User: The target is a U-box domain-containing protein from Mesangiospermae: MLTSLAVVEVNKATIGAYPYAIRALVSLLRDGKSREQKEAATALYTICLFPDNRRRAVECGVVSILIRIAESGLERAVEVLGLLAKCKEGREEMERFNGCVGILVRVLENGSSRGVQYALLTLNLLCSYSERMRVEAKNEGALAICVGLVEDDNERIGKNASNLVQILSGNQSMR

The starting minibinder is: DNEDGLSEETLQALQKVLEEYGAAVAEVLADGSLSEEEKEAKIIELVRKFMRQVKQIFKEAAQ

Here is the predicted structure of the unmutated complex.
């Protein structure tokens, strides 16, 4: 059994080291060739699988670059955004980025099964916590698109699409 | 949260690689004998190693 001190030291080392990785990965996302971009996004996804790293990744400014990379068609960026939307700071940065919801809705229309799955996760999280995001998602046509996805063969897509339909259509007042 | 449907074995492997990376970077940063340029070069090399290890883990999980 690890001592409390040993656990604390491992956590501090992990926390202190990830900003260097994130900054290097951002450079590869911005300037790398296609293979390097995908590899960097996969590494960033791995960092963000662990909840302790999400807020710190947001603090390094990754949200804006991920949204732009998602717009360019790199679906692993949408997957990272989905993980970052699980924390308040990530949702707030996405809300501040004009056009983020529209980019996610286009992934629902044009993405692979994985891209759609993570775009639905992201939109569900944004819309669950923000009336403004619900309004924007409706304005981008998300409701009709999600109605079509309820019957998707992928159970996670169907369930998350159904949940988003309920969020967008079941609210009492949008104000 | 297992949004990707990754096995517990895959998640444990990814966590191990991430922890090893963090410890290695902390070791470089604490080394008083290294210049800032030497620290930066070593950390970049550690990031590339981390990327290779992660890539391999995902490749094996897809098999």
């Amino acid at each position: 059994m690890l001592t409390s001190l040993a656990v604390v030291e491992v956590n501090k080392a992990t926390i202190g080291a990830y900003p260097y990785a994130i900054r290097a990965l951002v450079s590869l996302l911005r300037d790398g060739k296609s293979r390097e971009q995908k590899e960097a996004a996969t590494a960033l996804y791995t960092i963000c699988l662990f909840p302790d790293n999400r807020r710190r990744a947001v603090e390094c400014g990754v949200v804006s670059i991920l949204i732009r990379i998602a717009e360019s068609g790199l679906e692993r960026a949408v997957e990272v955004l989905g993980l970052l939307a699980k924390c308040k700071e990530g949702r707030e940065e996405m809300e501040r980025f004009n056009g983020c919801v529209g980019i996610l809705v286009r992934v629902l229309e044009n993405g692979s099964s994985r891209g759609v799955q993570y775009a639905l996760l992201t939109l569900n999280l944004l819309c669950s916590y923000s009336e403004r995001m619900r309004v924007e998602a409706k304005n981008e046509g998300a409701l009709a698109i999600c109605v079509g996805l309820v019957e998707d063969d992928n159970e996670r897509i169907g369930k998350n699409a159904s949940n988003l339909v309920q969020i967008l259509s079941g609210n009492q007042s949008m104000r | 949260d297992n949004e990707d449907g990754l096995s517990e074995e895959t998640l444990q492997a990814l966590q191990k690689v991430l922890e090893e990376y963090g410890a290695a970077v902390a070791e470089v940063l604490a080394d008083g004998s290294l210049s800032e340029e030497e620290k930066e070069a070593k950390i970049i090399e550690l990031v590339r190693k981390f990327m290779r290890q992660v890539k391999q883990i995902f490749k094996e999980a897809a098999q």

Where do they meet?

Advisor: The binder's two helices cover a largely helical target surface, including hydrophobic Ala21, Ala24, Leu25, Leu28, Ile47 and Phe50. Its N-terminal loop reaches the target's Lys86, Tyr118 and Arg156. All structures and binding effects here are computed, not measured.

User: For the first trial, p.Glu3Lys, p.Lys55Thr and p.Phe58Ser: good idea or bad idea for binding?

Advisor: Bad idea; predicted binding drops, so the start remains the parent, the best design so far. Reversing the charge at loop position 3 removes a salt bridge to target Lys86 and nearby hydrogen bonds. In helix 2, the shorter Thr55 and Ser58 only graze target Glu39 and Thr42. Any of these losses could matter.

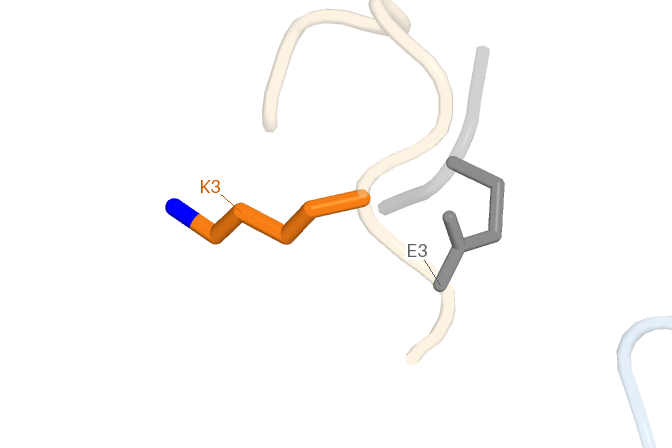
The p.Glu3Lys site, with the old binder overlaid on the new pose, old side chain gray and new orange; target residues, blue elsewhere, are too distant to appear. Throughout, dashed lines are the polar contacts of just the one model drawn; the discussion ignores those that don't recur across predictions.

User: What happens to binding with p.Leu18Phe, p.Leu29Phe and p.Phe58Met?

Advisor: It is predicted to stay level, and the parent stays. Both phenylalanines keep the leucines' partners, and Met58 still covers target Thr42 and Tyr45. These positions seem to accept other sizeable hydrophobic residues.

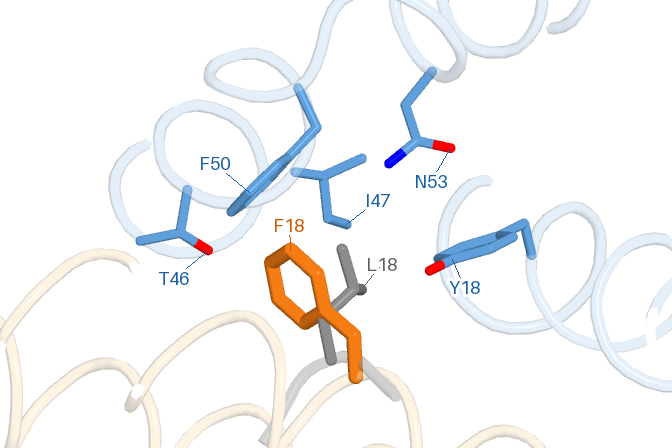
The p.Leu18Phe site with target Thr46, Ile47 and Phe50.

User: What is the expected affinity change for p.Leu11Phe, p.Gln15Asn and p.Val47Lys?

Advisor: A large predicted decrease, with no reliable bound arrangement. The parent's Val47, in helix 2, nestles against target Ala21, Ala24 and Leu25. Burying a long, charged lysine there is plausibly costly, though the helix 1 mutations may contribute.

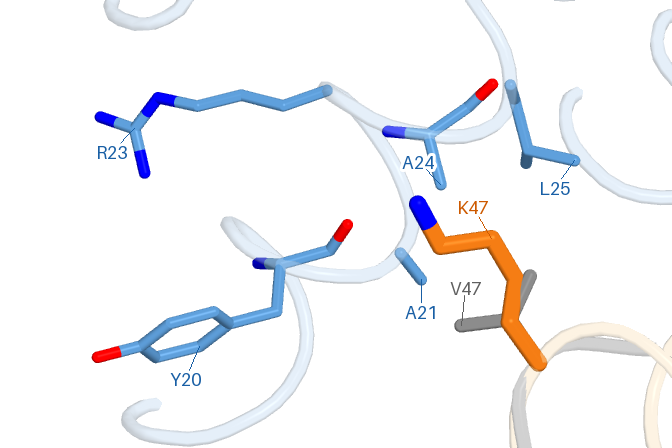
The p.Val47Lys variant overlaid on the parent's pose, near target Ala21, Ala24 and Leu25.

User: Are p.Gln15Met and p.Ala23Thr a good or bad idea?

Advisor: Neither, really; predicted binding holds steady. Methionine rests against target Phe50 as glutamine does, and Thr23 merely brushes target Thr14.

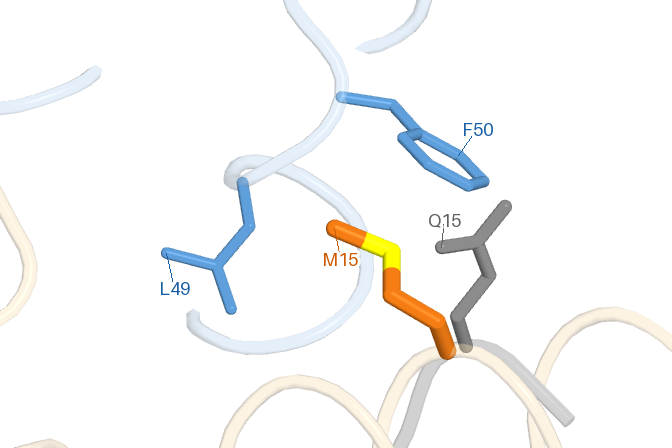
The p.Gln15Met site with target Leu49 and Phe50.

User: What happens when the binder carries p.Asp4Glu, p.Val25Leu and p.Val54Arg?

Advisor: Modelled binding stays level. The longer Glu4 forms a salt bridge with target Arg114, Leu25 moves from target Ala17 to Tyr20, Ala21 and Ala24, and Arg54 hydrogen-bonds to target Thr46. However, the binder shifts and loses other contacts, perhaps cancelling the gains.

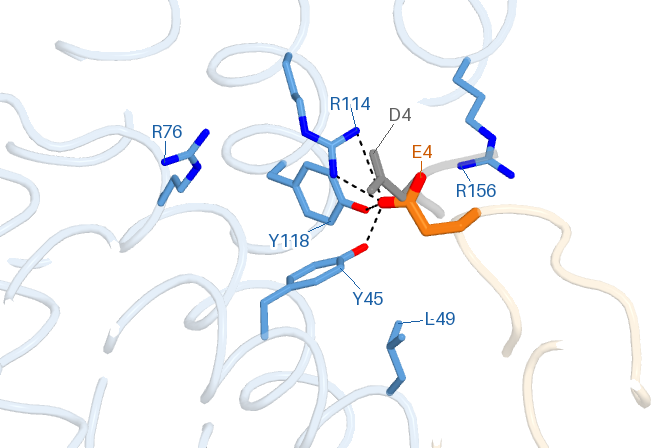
The p.Asp4Glu site with target Tyr45, Arg114 and Tyr118.

User: How should affinity change with p.Leu11Tyr, p.Phe50His and p.Phe58Glu?

Advisor: A large decrease is expected. The binder's Phe50 lies against target Ala43 and Ile47, whereas histidine makes only glancing contact. Glu58 trades packing against target Thr42 and Tyr45 for a salt bridge to Arg76. Lost hydrophobic coverage probably outweighs both that bridge and Tyr11's closer contact with the target's Phe50.

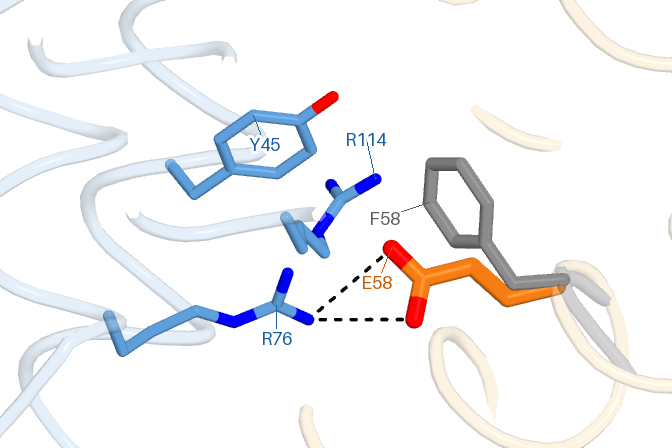
The p.Phe58Glu site, old binder overlaid on the new pose, with target Tyr45, Arg76 and Arg114.

User: Good idea or bad idea: p.Leu14Tyr, p.Gln15Ser and p.Arg48His?

Advisor: Bad idea; predicted binding falls sharply. The parent's Leu14 and Gln15 meet target Thr46 and Phe50, respectively. Tyrosine might crowd the first and serine fall short of the second, but without a dependable pose the cause is uncertain.

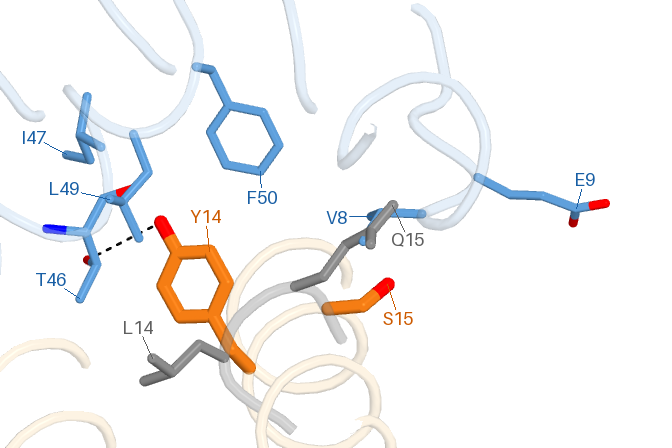
The p.Leu14Tyr and p.Gln15Ser sites with target Thr46, Ile47, Leu49 and Phe50.

User: What happens with p.Glu3Asp, p.Asp4Trp and p.Met51Val?

Advisor: Binding is predicted to deteriorate. Asp3 keeps the charge but loses glutamate's contacts, suggesting that reach matters, unless neighbouring Trp4, now against target Leu83 and Tyr118, displaces it. Val51 retains target Glu39 but gives up Leu25, Leu28 and Ala40.

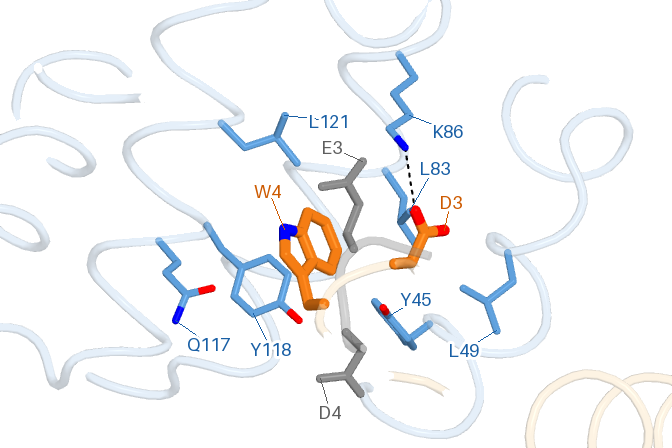
The p.Asp4Trp and p.Glu3Asp sites with target Leu83, Lys86 and Tyr118.

User: What affinity change is expected for p.Leu18Ala, p.Val54Leu and p.Lys55Leu?

Advisor: A large computed decrease, and no trustworthy pose. Alanine probably cannot replace Leu18 against target Ile47 and Phe50, and Leu55 cannot form a salt bridge with target Glu39. The effect of enlarging Val54 cannot be separated out.

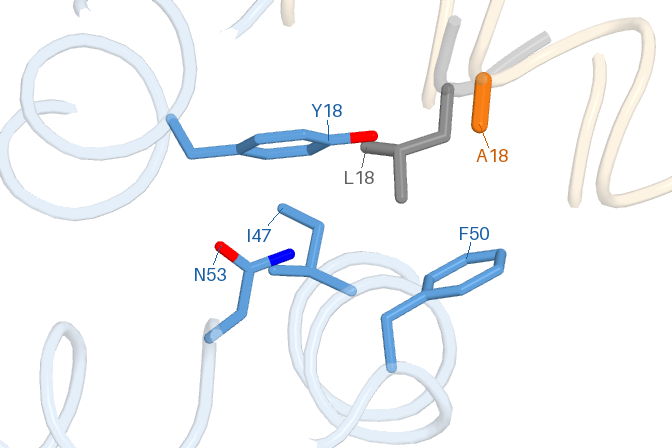
The p.Leu18Ala site with target Tyr18, Ile47 and Phe50.

User: Is p.Ala23Leu with p.Ile43Met a good or bad idea?

Advisor: Neither; modelled binding holds steady. Leu23 reaches target Ala13, and Met43 keeps isoleucine's contact with target Tyr20, although the binder's Leu29 loses that ring.

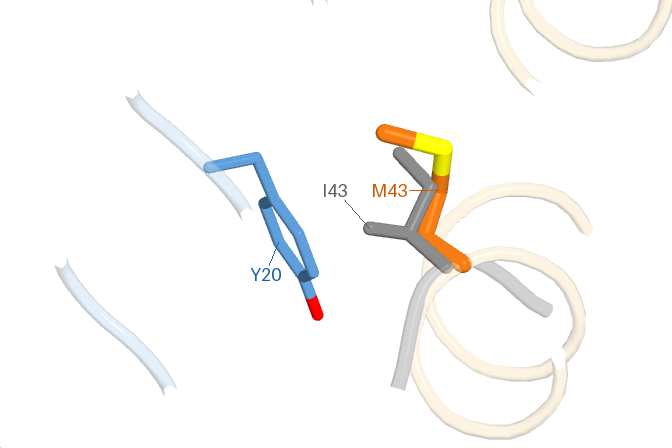
The p.Ile43Met site with target Tyr20.

User: What becomes of binding with p.Leu14Thr and p.Leu18Met?

Advisor: It stays level in the prediction, so the start is still the parent. Thr14 keeps target Thr46. Flexible Met18 retains target Ile47 and Phe50 and adds Tyr18 and Thr46, while the binder's Glu3 loses some contacts.

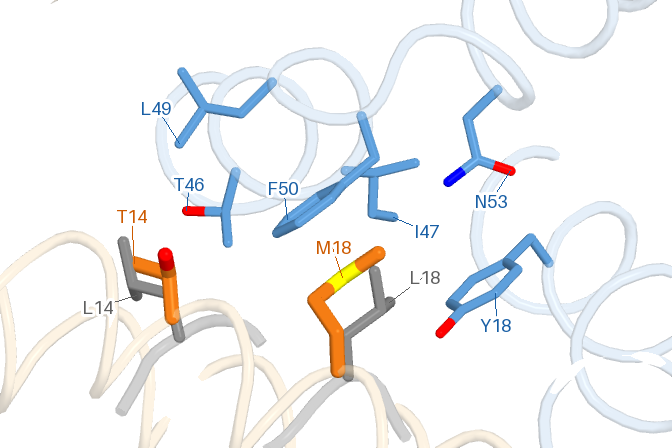
The p.Leu18Met and p.Leu14Thr sites with target Tyr18, Thr46, Ile47 and Phe50.

User: What is the expected affinity change for p.Asp4Ser and p.Lys55Arg?

Advisor: A predicted increase, making this the new parent. Ser4 makes a backbone hydrogen bond to target Arg114 rather than Tyr118, which the binder's Glu3 picks up. Arg55 preserves the salt bridge to target Glu39, still near the like-charged Arg35. The loop may sit better, but neither mutation is tested alone.

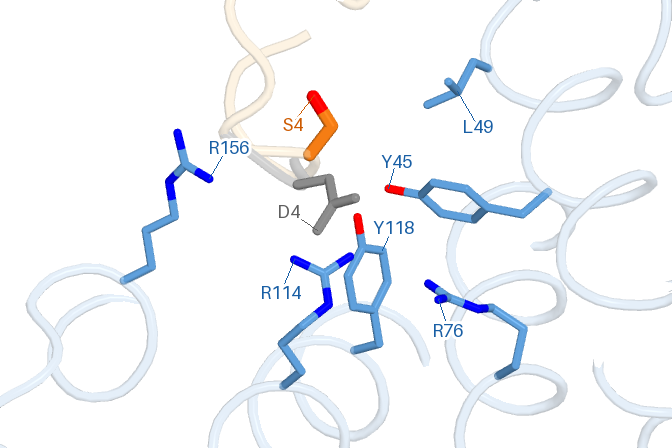
The p.Asp4Ser site with target Arg114 and Tyr118.

User: On that parent, are p.Glu3Tyr, p.Val54Thr and p.Phe58Ser a good idea?

Advisor: No; predicted binding drops steeply. Tyr3 stays against target Tyr118 and Leu121 but forfeits the Lys86 salt bridge. Thr54 loses target Thr42, and Ser58 leaves target Tyr45, again suggesting that this end of helix 2 needs hydrophobic bulk.

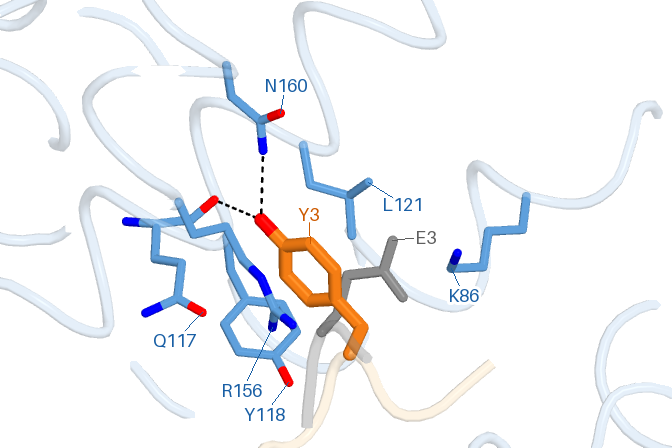
The p.Glu3Tyr site with target Lys86, Tyr118, Leu121 and Arg156.

User: What happens with p.Asp1Leu, p.Glu3Phe and p.Arg48Ala?

Advisor: Computed binding deteriorates. Position 1 hardly engages the target either way. Phe3 leans on target Leu83 and Lys86 without pairing charges, and Ala48 loses the parent's salt bridge to target Glu36. The missing charge pairs are a plausible cause.

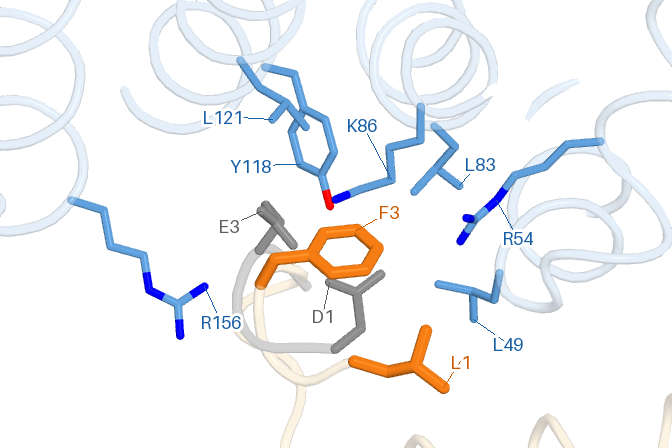
The p.Glu3Phe and p.Asp1Leu sites with target Leu49, Arg54, Leu83 and Lys86.

User: How is affinity expected to change with p.Leu11Ile, p.Gln12Val and p.Val47Ala?

Advisor: A large increase is predicted, and all three mutations join the parent. Ile11 meets target Phe50 more fully, while position 12 still has no lasting contact. Ala47 keeps target Leu25 but releases Ala24. The binder's Tyr21, Val25 and Ile44 gain target Leu25, Ala21 and Ala24, respectively. The smaller alanine may let both helices settle closer, though this trial does not isolate it.

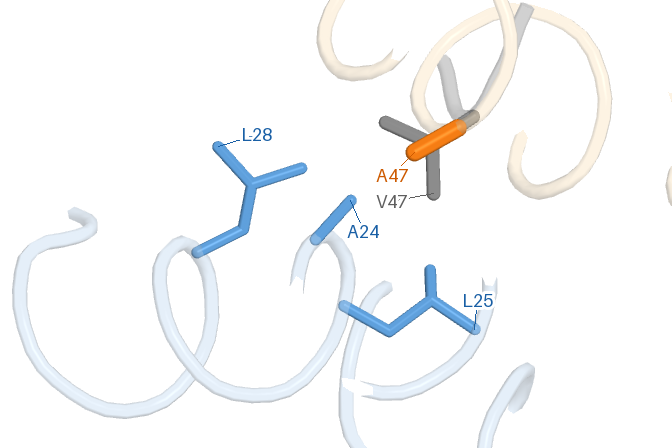
The p.Val47Ala site with target Ala24, Leu25 and Leu28.

User: Adding p.Ala26Ile and p.Ile44Phe: good idea or bad?

Advisor: Neither; predicted binding holds and the parent stays. Ile26 adds target Thr14 and Ala17, and Phe44 adds target Ser27, but Ala47 loses target Leu25. The extra bulk appears to trade one contact for another.

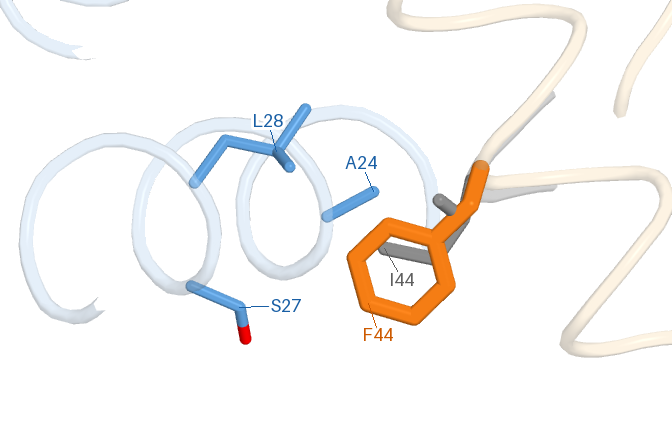
The p.Ile44Phe site with target Ala24, Ser27 and Leu28.

User: What happens to binding with p.Ile11Met and p.Met51Tyr?

Advisor: It is expected to stay level. Met11 keeps target Phe50 and adds Leu49. Tyr51 gives up target Leu25 and Ala40 but hydrogen-bonds to Glu36, possibly an even exchange.

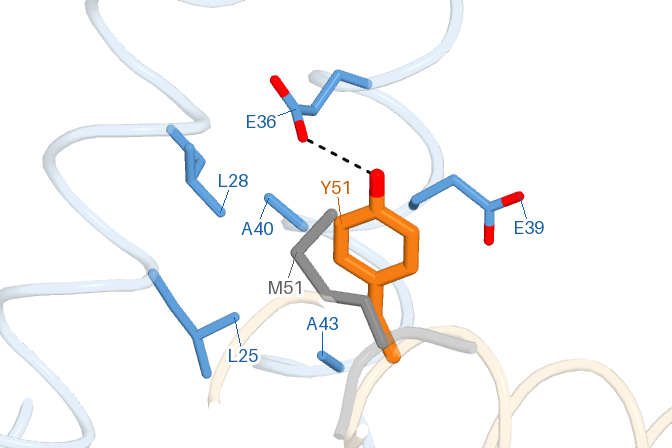
The p.Met51Tyr site with target Leu25, Leu28, Glu36 and Glu39.

User: And the expected affinity change for p.Gln15Phe and p.Glu19Met?

Advisor: None to speak of is predicted. Phe15 takes over glutamine's contact with target Phe50, with no evident benefit from pairing rings, and Met19 only skims target Tyr18.

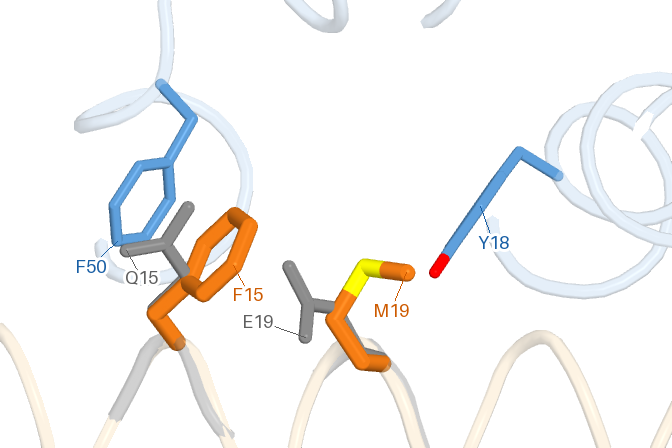
The p.Gln15Phe and p.Glu19Met sites with target Tyr18 and Phe50.

User: Which design comes out best?

Advisor: The one carrying p.Asp4Ser, p.Leu11Ile, p.Gln12Val, p.Val47Ala and p.Lys55Arg, which has a confidently modelled interface and far better predicted binding than the start: DNESGLSEETIVALQKVLEEYGAAVAEVLADGSLSEEEKEAKIIELARKFMRQVRQIFKEAAQ

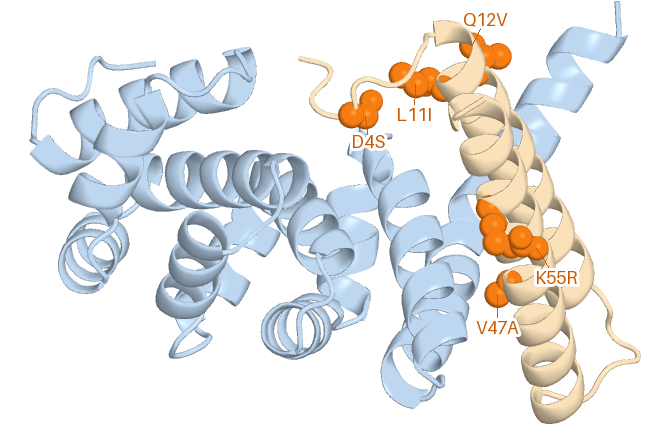
The whole final complex, target pale blue and binder pale orange, with side chains that differ from the start as orange spheres.

User: What does this target want from a binder?

Advisor: The predictions favor a hydrophobic face with small Ala47 against target Leu25, surrounded by larger residues. The binder's Ile11 and Leu18 cover target Phe50, its Tyr21, Phe50 and Met51 gather around target Leu25, and its Val54 and Phe58 cover target Thr42. At the edges they favor complementary charges: Glu3 for target Lys86, Arg48 for target Glu36 and Arg55 for target Glu39, with Ser4 supplying backbone hydrogen bonds.

They disfavor variants that replace the binder's Glu3, put lysine at 47, shrink 18 or 51, place tyrosine at 14, or make 50 or 58 polar. Extra bulk at 15, 23, 26 or 44 brings no clear predicted gain. Because the mutations come in groups, each preference remains an inference.